A surface that mixes exposed methionines and valines with acidic and basic side chains poses an awkward problem for an antibody. The greasy parts need covering, yet any charged group buried along the way gives up its water and needs a partner in return. Such a site, spread over strands, loops and a helical stretch, was the target here, on an FeS cluster biogenesis domain-containing protein from Paenibacillus.

The target sequence: MMIQLTEAAEQKLKGKLSNSPGVIRLIHDSEGCGCVMSAVPGLEIIEQPGENDVALDTKASYPIYMSRNHEVFFEEALMLDLNSSGLHFRLSSTGQTYSTNVKLVDRRLKA

The starting antibody Fv: VH: DVQLQESGPSLVKPSQTLSLTCSVTGDSITSGRRSWIRKFPGNRLEYMGYVFYLGTAYYNPSLKSRISITRDTSKNQYYLDLNSVTTEDTATYYCANRNQRYWGQGTLVTVSA VL: DIVLTQSPATLSVTPGNSVSLSCRASQSVNEFLHWYQQKSHESPRLLIKFADDLLSGIPSRFSGSGSGTDFTLSINSVETEDFGMYFCQQRPTNPLTFGGGTKLEIK

In silico complex, binder last:
Amino acid sequence: MMIQLTEAAEQKLKGKLSNSPGVIRLIHDSEGCGCVMSAVPGLEIIEQPGENDVALDTKASYPIYMSRNHEVFFEEALMLDLNSSGLHFRLSSTGQTYSTNVKLVDRRLKA
Amino acid sequence: DVQLQESGPSLVKPSQTLSLTCSVTGDSITSGRRSWIRKFPGNRLEYMGYVFYLGTAYYNPSLKSRISITRDTSKNQYYLDLNSVTTEDTATYYCANRNQRYWGQGTLVTVSA
Amino acid sequence: DIVLTQSPATLSVTPGNSVSLSCRASQSVNEFLHWYQQKSHESPRLLIKFADDLLSGIPSRFSGSGSGTDFTLSINSVETEDFGMYFCQQRPTNPLTFGGGTKLEIK
């Protein structure tokens, strides 16, 4: 499973990583509704991948992971861009847009 | 080191079910999609489908309802079943990991009366 | 289904010369095109991912280019171990599909 970042998305994430070691995790966040089908994608910064995290193939200069439990919710090839506001991200495939409001949460600071 | 190994019969009669096993060492089959690919005489490759460790599978529409891909996480194995085979199913069958960097050695299956 | 058309079907070359292999997609696959080599009696070997990203351990005489629908695998100064089949593969759209292959053979 693969993810590619636009230059804008890569630069924004790199800026968030610049002060501490960390990796990116793409998630399928169902907490808001308790319904898996209503869940939305999210991004996290974590210190290191957990046992359930698998690496995504990417040309990005930093590692990107996903929980193996979440892979079923995504297509094989993903694209990540900044959204129109530039505050959050747009996640898509060739066949659909998953969300235009993918938020990044830095989990390293909350250990 | 990651290694994949196909096993099963090399000869199957028309109308029977072709059944293959992929045994994986050096990696857990729970770490992503597990795939079957075949290569026909004449060097044409066909992606057959994949299974997730929880049992959800994707199948190439060209194989319709003839294909089943299953897994046994306790044995670190996954399986291909192809029903109602014909001579057109004669091919070398490969199993491959989630990013298709690691492939098994391939097993030639001949369908012949 | 996305059809990948590889050309030429067979390419005869004298070792030391350079070649280019073409892969054309029936619709855009962005950069999500991969190249494989398969020598006689071997499994496919991933050479290039993301159209131009050479895997570690693959000789630098191999390179890839292109995006969208038109892709090229180049081999600079072909060596005798390079003879065999070359396949492109697209990943964005299920079913995943391979090109028909280019056979690289000695002239």

All structures were computed, and every change in binding reflects how a prediction model rated the interface, with nothing measured. Antibody residues are marked HC (heavy chain) or LC (light chain) and numbered sequentially along each chain; unmarked residues belong to the target.

At the outset, the heavy chain faced the helical residues R68, N69, E71 and V72 and reached over to F74 and E76. The light chain covered the strand residues M2, Q4, A77 and M79, plus the loop from D57 to K59. Each mutant was built on the working design, the best so far, and compared with it.

HC R33G with LC N30R was predicted to impair binding severely. HC R33, in CDR-H1, had formed a salt bridge with E76 and a hydrogen bond to the F74 backbone, which glycine has no side chain to reproduce. LC N30 had only brushed M79 and T94. The mutant could not be placed reliably on the target. Losing the arginine is a plausible cause, though the paired replacement prevents a firm verdict.

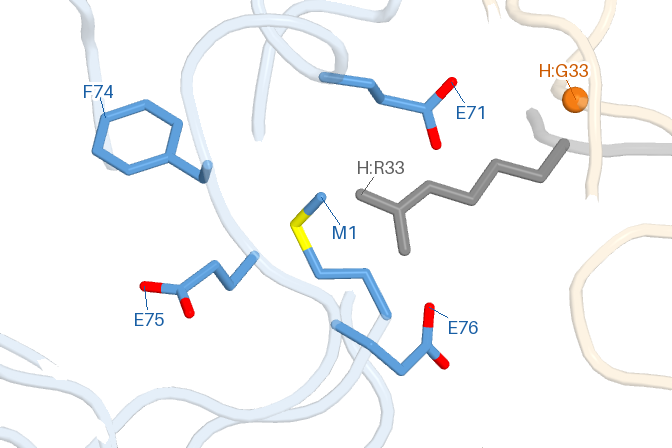
HC R33G near M1, E71 and F74 to E76, with the old side chain gray, the new one orange and target residues blue. Throughout, dashed lines are the polar contacts of just the one model drawn; only those that persist from model to model count as bonds in the text.

With HC F52L/Y53F and LC P92I, predicted affinity increased. In CDR-H2, HC L52 still lay against E71 and V72, while HC F53 stayed on R68 and exchanged the tyrosine's hydrogen bond to N69 for simple packing. LC I92, in CDR-L3, kept the proline's contact with T94 but left A77, and LC E31 gained a salt bridge to K59. The helix apparently accepted nonpolar cover without that hydroxyl. All three replacements entered the working design.

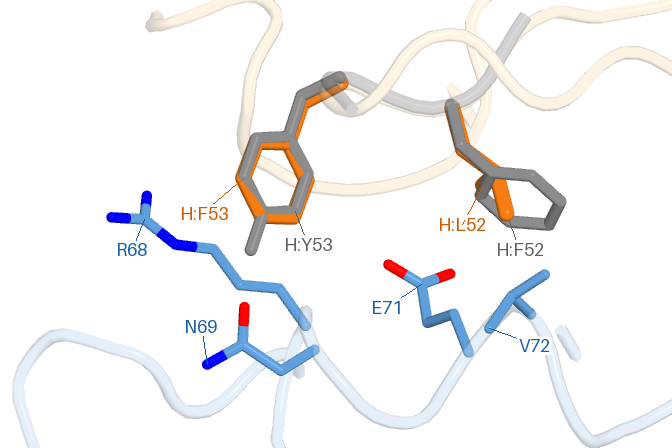
HC F52L/Y53F beside R68, N69, E71 and V72.

For HC R98K/N99D with LC F32W, the predicted effect was strongly negative, and no dependable complex emerged. In CDR-H3, HC R98 had rested on V54, and HC N99 had grazed D57, where an aspartate might be repelled. LC F32, in CDR-L1, had nestled among M2, Q4, A77 and M79. Tryptophan may be too large for that spot, but it was not tested alone.

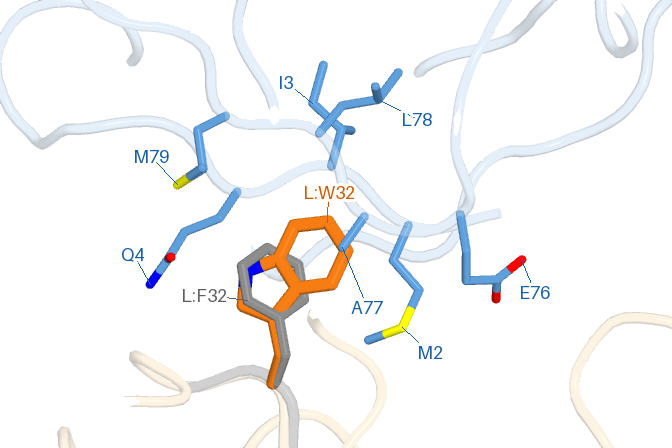
LC F32W laid onto the earlier design's pose, among M2 to Q4 and E76 to M79.

HC G32S with LC F32M was predicted to diminish binding sharply. LC M32 still reached M2, Q4 and A77 but lost M79, and HC S32 did not maintain the glycine's faint touch on V54 and E71. HC N99 gained a hydrogen bond to D57, while packing on V54, M2 and I3 thinned elsewhere. A flexible methionine may fill the strand patch less well than a flat, rigid ring.

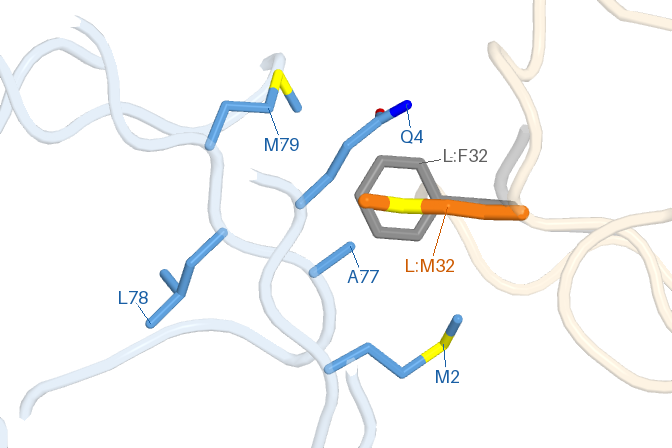
LC F32M with M2, Q4, A77, L78 and M79.

HC R98S with LC D52N was predicted to improve binding. HC S98 gave up the arginine's contact with V54 and only skimmed E76. In CDR-L2, LC N52 held K59 through a hydrogen bond in place of a salt bridge. New hydrogen bonds also linked HC R33 to the E71 backbone and the LC F50 backbone to K59. Shedding a long side chain may have let neighbouring loops settle, though either replacement could be responsible. Both were carried forward.

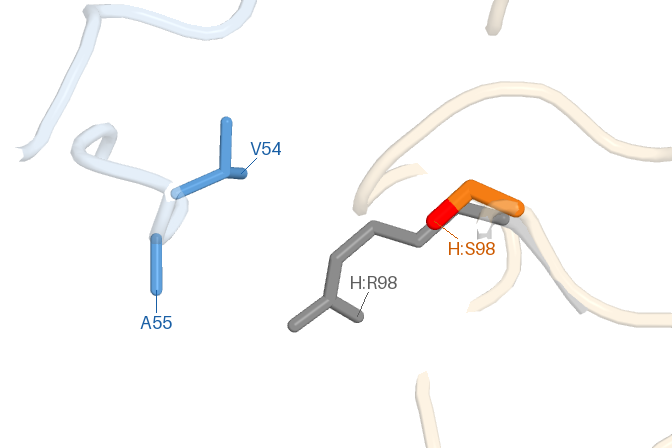
HC R98S near V54 and A55.

Predicted affinity decreased steeply for HC G32R with LC F50E, and the model found no convincing arrangement of the complex. HC G32 had approached E71 closely enough for a backbone hydrogen bond, perhaps leaving little room for arginine. LC F50, in CDR-L2, had spread across M2, D57, T58 and K59. Glutamate might seem a natural partner for K59, but it removes that broad cover and brings negative charge near D57.

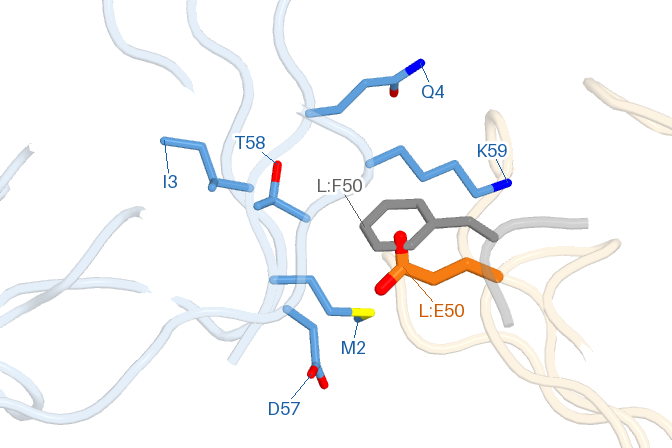
LC F50E with M2 to Q4 and D57 to K59.

LC F32Y alone had a large negative predicted effect. The tyrosine still packed against M2, Q4 and A77 and made a new hydrogen bond to the L78 backbone, but contact with M79 disappeared. So did the recently gained bonds from HC R33 to E71 and from LC F50 to K59. Accommodating the hydroxyl probably shifted the ring and its surroundings, at a cost the new bond could not repay.

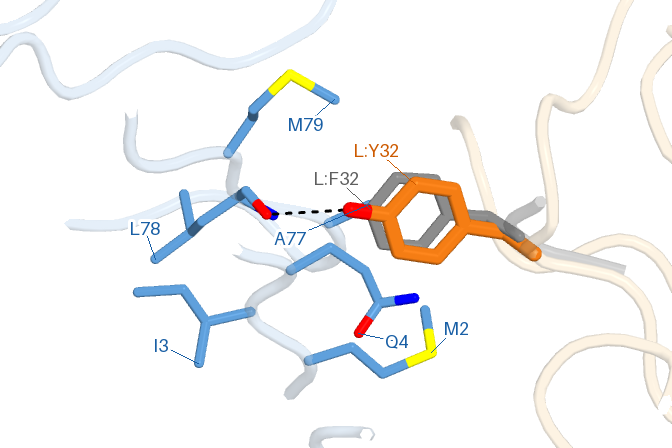
LC F32Y among M2 to Q4 and A77 to M79.

Next door in CDR-L1, LC E31D was predicted to boost binding. The shorter acid kept its hydrogen bond to Q4 but lost the salt bridge with K59. LC F50 gained packing on Q4 while losing its backbone bond to K59. Aspartate may hold Q4 with less flexibility to sacrifice, although the contacts alone do not clearly explain the gain. It joined the working design.

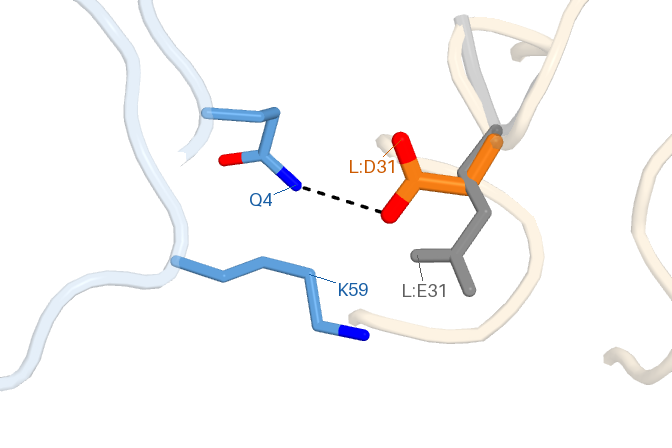
LC E31D with Q4 and K59.

HC L54D with LC N94L left predicted affinity essentially unchanged. Neither position, in CDR-H2 and CDR-L3 respectively, touched the target consistently before or after, which probably explains why such large changes in polarity mattered so little. Neither replacement was kept.

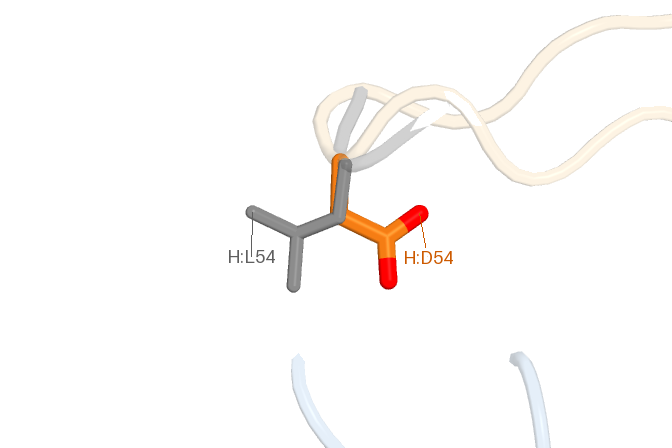
HC L54D, with no target residue close enough to be drawn.

The predicted effect of HC S31L with LC K49R/R91H was about neutral. HC L31 extended the serine's contact with R68 to N52 and V54. In the framework, LC R49 preserved the salt bridge to D57 and added a hydrogen bond to the T58 backbone. LC H91 stayed on M2 but held E76 by packing and a hydrogen bond instead of a salt bridge, and HC R33 lost its bond to E71. Gains and losses may have cancelled, and the working design stood.

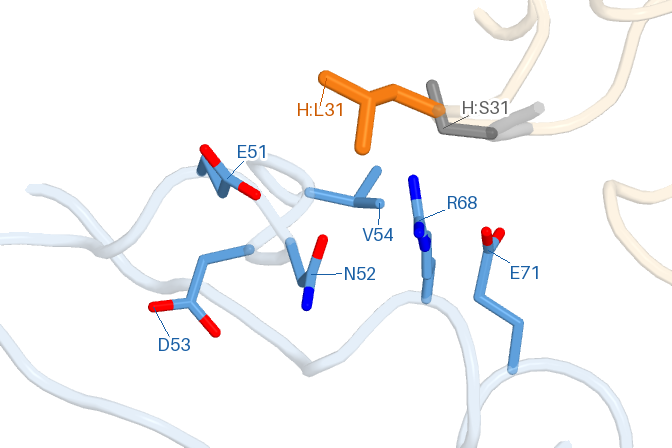
HC S31L near E51 to V54, R68 and E71.

HC T30K with LC F32L/D53S was predicted to impair binding greatly, leaving no trustworthy pose. HC T30 had hydrogen-bonded to R68, so lysine put like charges close together. LC D53 had lain against K59, and serine removed a complementary charge there. Leucine kept LC position 32 nonpolar but lacked the flat face that had spanned M2 to M79. Any of these could have contributed.

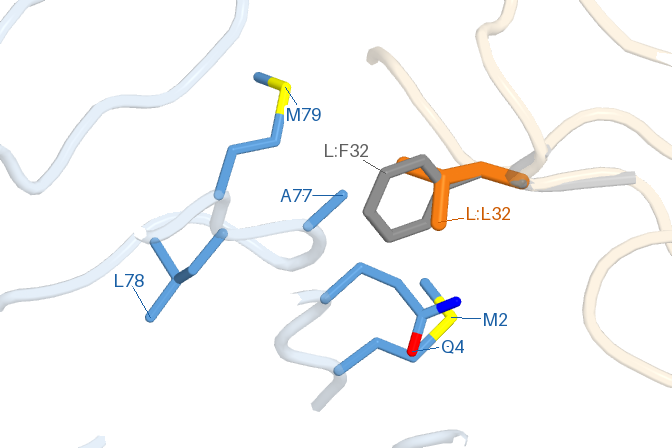
LC F32L laid onto the earlier design's pose, with M2, Q4 and A77 to M79.

With LC H34F/F50K, predicted affinity decreased drastically, and the binding position became uncertain. LC H34 had been at the fringe of M2, whereas LC F50 had covered M2, Q4 and D57 to K59. Lysine could in principle pair with D57, but it would also sit near K59. Both charges had now fared badly at LC position 50, suggesting that the ring mattered, although each came with another replacement.

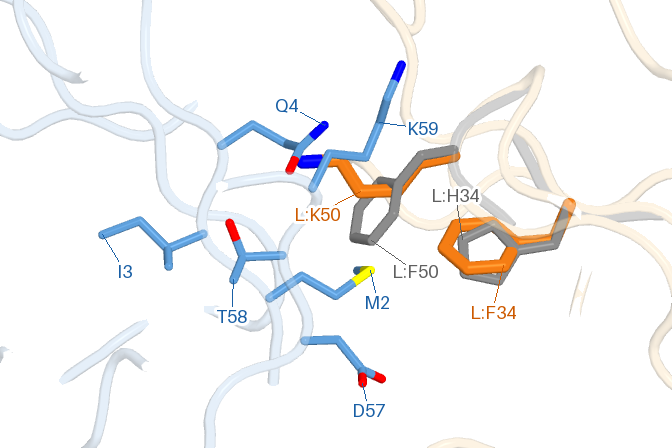
LC H34F/F50K laid onto the earlier design's pose, with M2 to Q4 and D57 to K59.

LC D31E/D53N was predicted to diminish binding. LC E31 bonded to Q4 and regained its salt bridge with K59, LC N53 rested on K59 as the aspartate had, and LC H34 packed onto M2. Those contacts do not account for a loss, but the result agreed with the earlier preference for aspartate at LC position 31. Removing a negative charge beside K59 may have added to it.

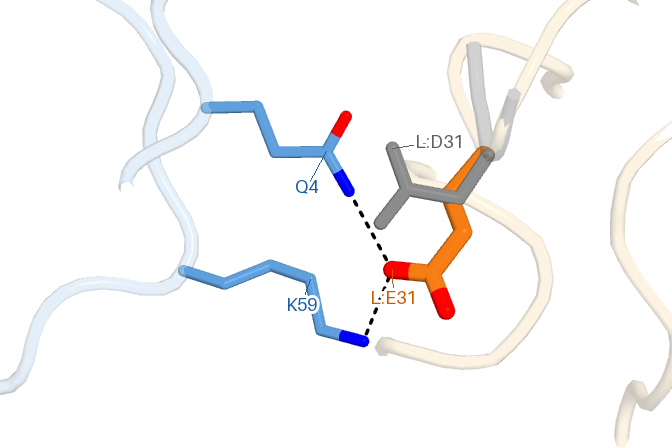
LC D31E with Q4 and K59.

For HC L54D/N99S with LC L96S, the predicted effect was positive. HC D54 came just within reach of V72, HC S99 grazed D57 as the asparagine had, and LC S96 stayed clear of the target. HC R33 went from a salt bridge to packing on E76, while HC L52 left E71 and HC F53 left R68. The contacts offer no obvious reason for the gain, which may have come indirectly through loop shape. All three replacements were adopted.

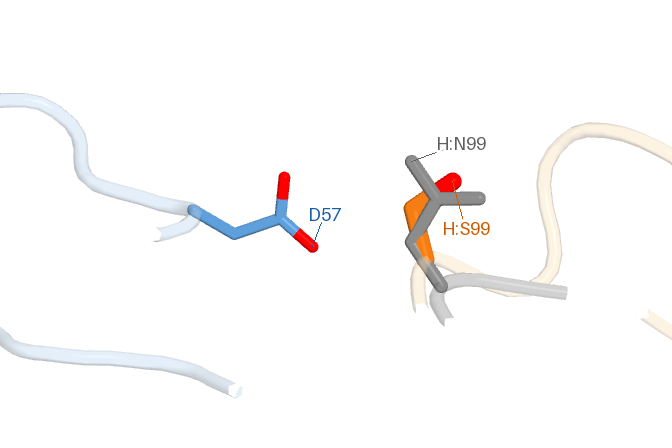
HC N99S beside D57.

HC T30V/R33F/F53L was predicted to impair binding. HC V30 could not keep the threonine's hydrogen bond to R68, and HC F33 packed on M1 and E76 without the arginine's bond to the F74 backbone. HC L53 touched R68 instead of N69. The bonds from HC G32 to E71 and from HC S98 to the M1 backbone also vanished. Nonpolar contact seemed a poor substitute for this hydrogen-bond network.

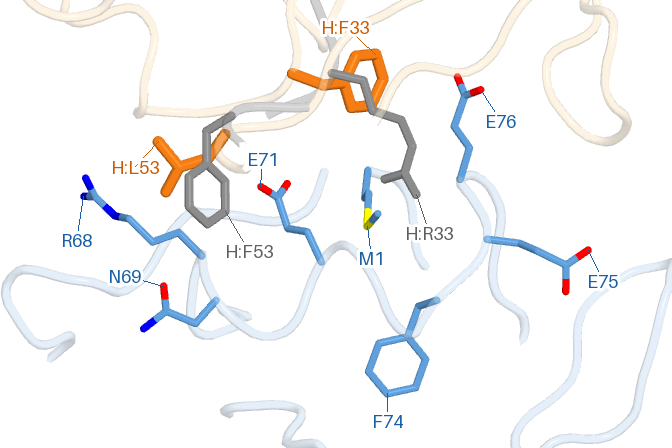
HC R33F/F53L with M1, R68, N69, E71 and F74 to E76.

Predicted affinity held about steady with HC T30I/S31E/S99T. HC I30 packed on R68 without a hydrogen bond, HC E31 kept V54 but left R68, and HC T99 leaned onto D57. Salt bridges appeared between HC R33 and E71 and between LC K49 and D57. The threonine's bond was evidently dispensable in this setting, perhaps because other contacts compensated. The working design was retained.

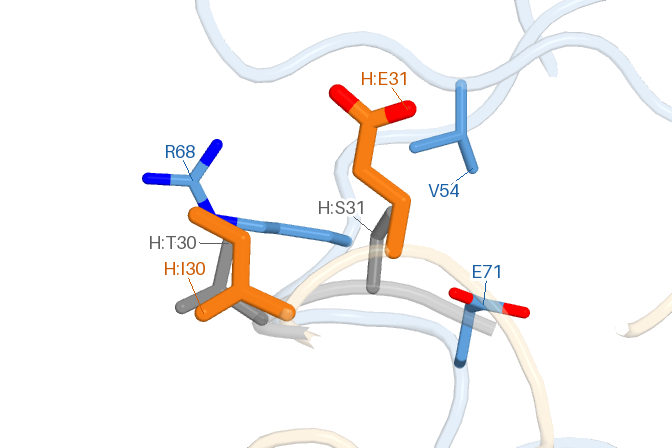
HC T30I/S31E near V54, R68 and E71.

HC L52T with LC N30R/F32A was predicted to diminish binding severely, and no reliable complex formed in the model. HC L52 had covered V72, and LC N30 had just reached M79. Alanine at LC position 32 removed the ring from M2, Q4, A77 and M79, the likeliest culprit given the other results there. However, LC N30R had also appeared in an earlier mutant that fared as badly.

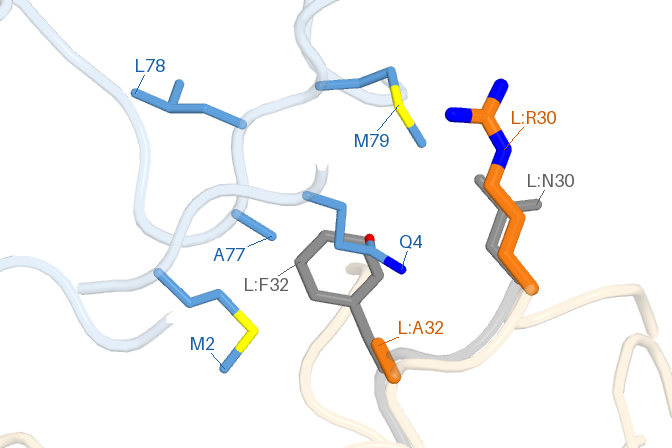
LC N30R/F32A with M2, Q4 and A77 to M79.

The best design overall therefore carried HC F52L/Y53F/L54D/R98S/N99S and LC E31D/D52N/P92I/L96S. It had a confidently modelled interface and was predicted to bind far better than the starting antibody.

Its sequence: VH: DVQLQESGPSLVKPSQTLSLTCSVTGDSITSGRRSWIRKFPGNRLEYMGYVLFDGTAYYNPSLKSRISITRDTSKNQYYLDLNSVTTEDTATYYCANSSQRYWGQGTLVTVSA VL: DIVLTQSPATLSVTPGNSVSLSCRASQSVNDFLHWYQQKSHESPRLLIKFANDLLSGIPSRFSGSGSGTDFTLSINSVETEDFGMYFCQQRITNPSTFGGGTKLEIK

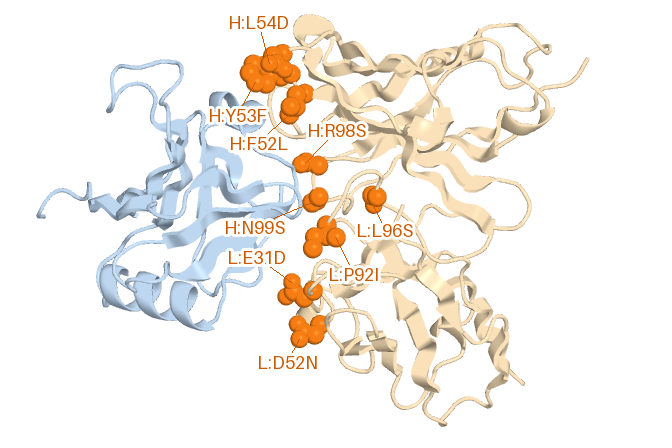
The whole final complex, with the target pale blue, the binder pale orange and side chains that differ from the start as orange spheres.

Above all, the predictions favor plain aromatic rings over the patch around M2 and Q4. LC F32 covers its A77 and M79 side, and LC F50 spans toward D57, T58 and K59. Every mutant that altered either ring fared far worse, although only LC F32Y isolated the effect. Around the rings, they favor short polar side chains: aspartate at LC position 31, which bonds to Q4 and in the final model also pairs with K59, and LC N52 and LC D53 beside that lysine.

On the other side, the favored design has hydrogen-bond donors, with HC R33 on the F74 backbone and LC R91 paired with E76. HC G32 sits close to E71, HC L52 and HC F53 give nonpolar cover to V72 and N69, and small serines occupy HC positions 98 and 99. Most of these preferences rest on combined replacements and are less certain. The predictions argue against adding a hydroxyl to LC F32 or changing its size, putting a charge in place of LC F50, and stripping CDR-H1 of its arginine. They also give no reason to chase extra hydrogen bonds or salt bridges at the expense of a snug fit.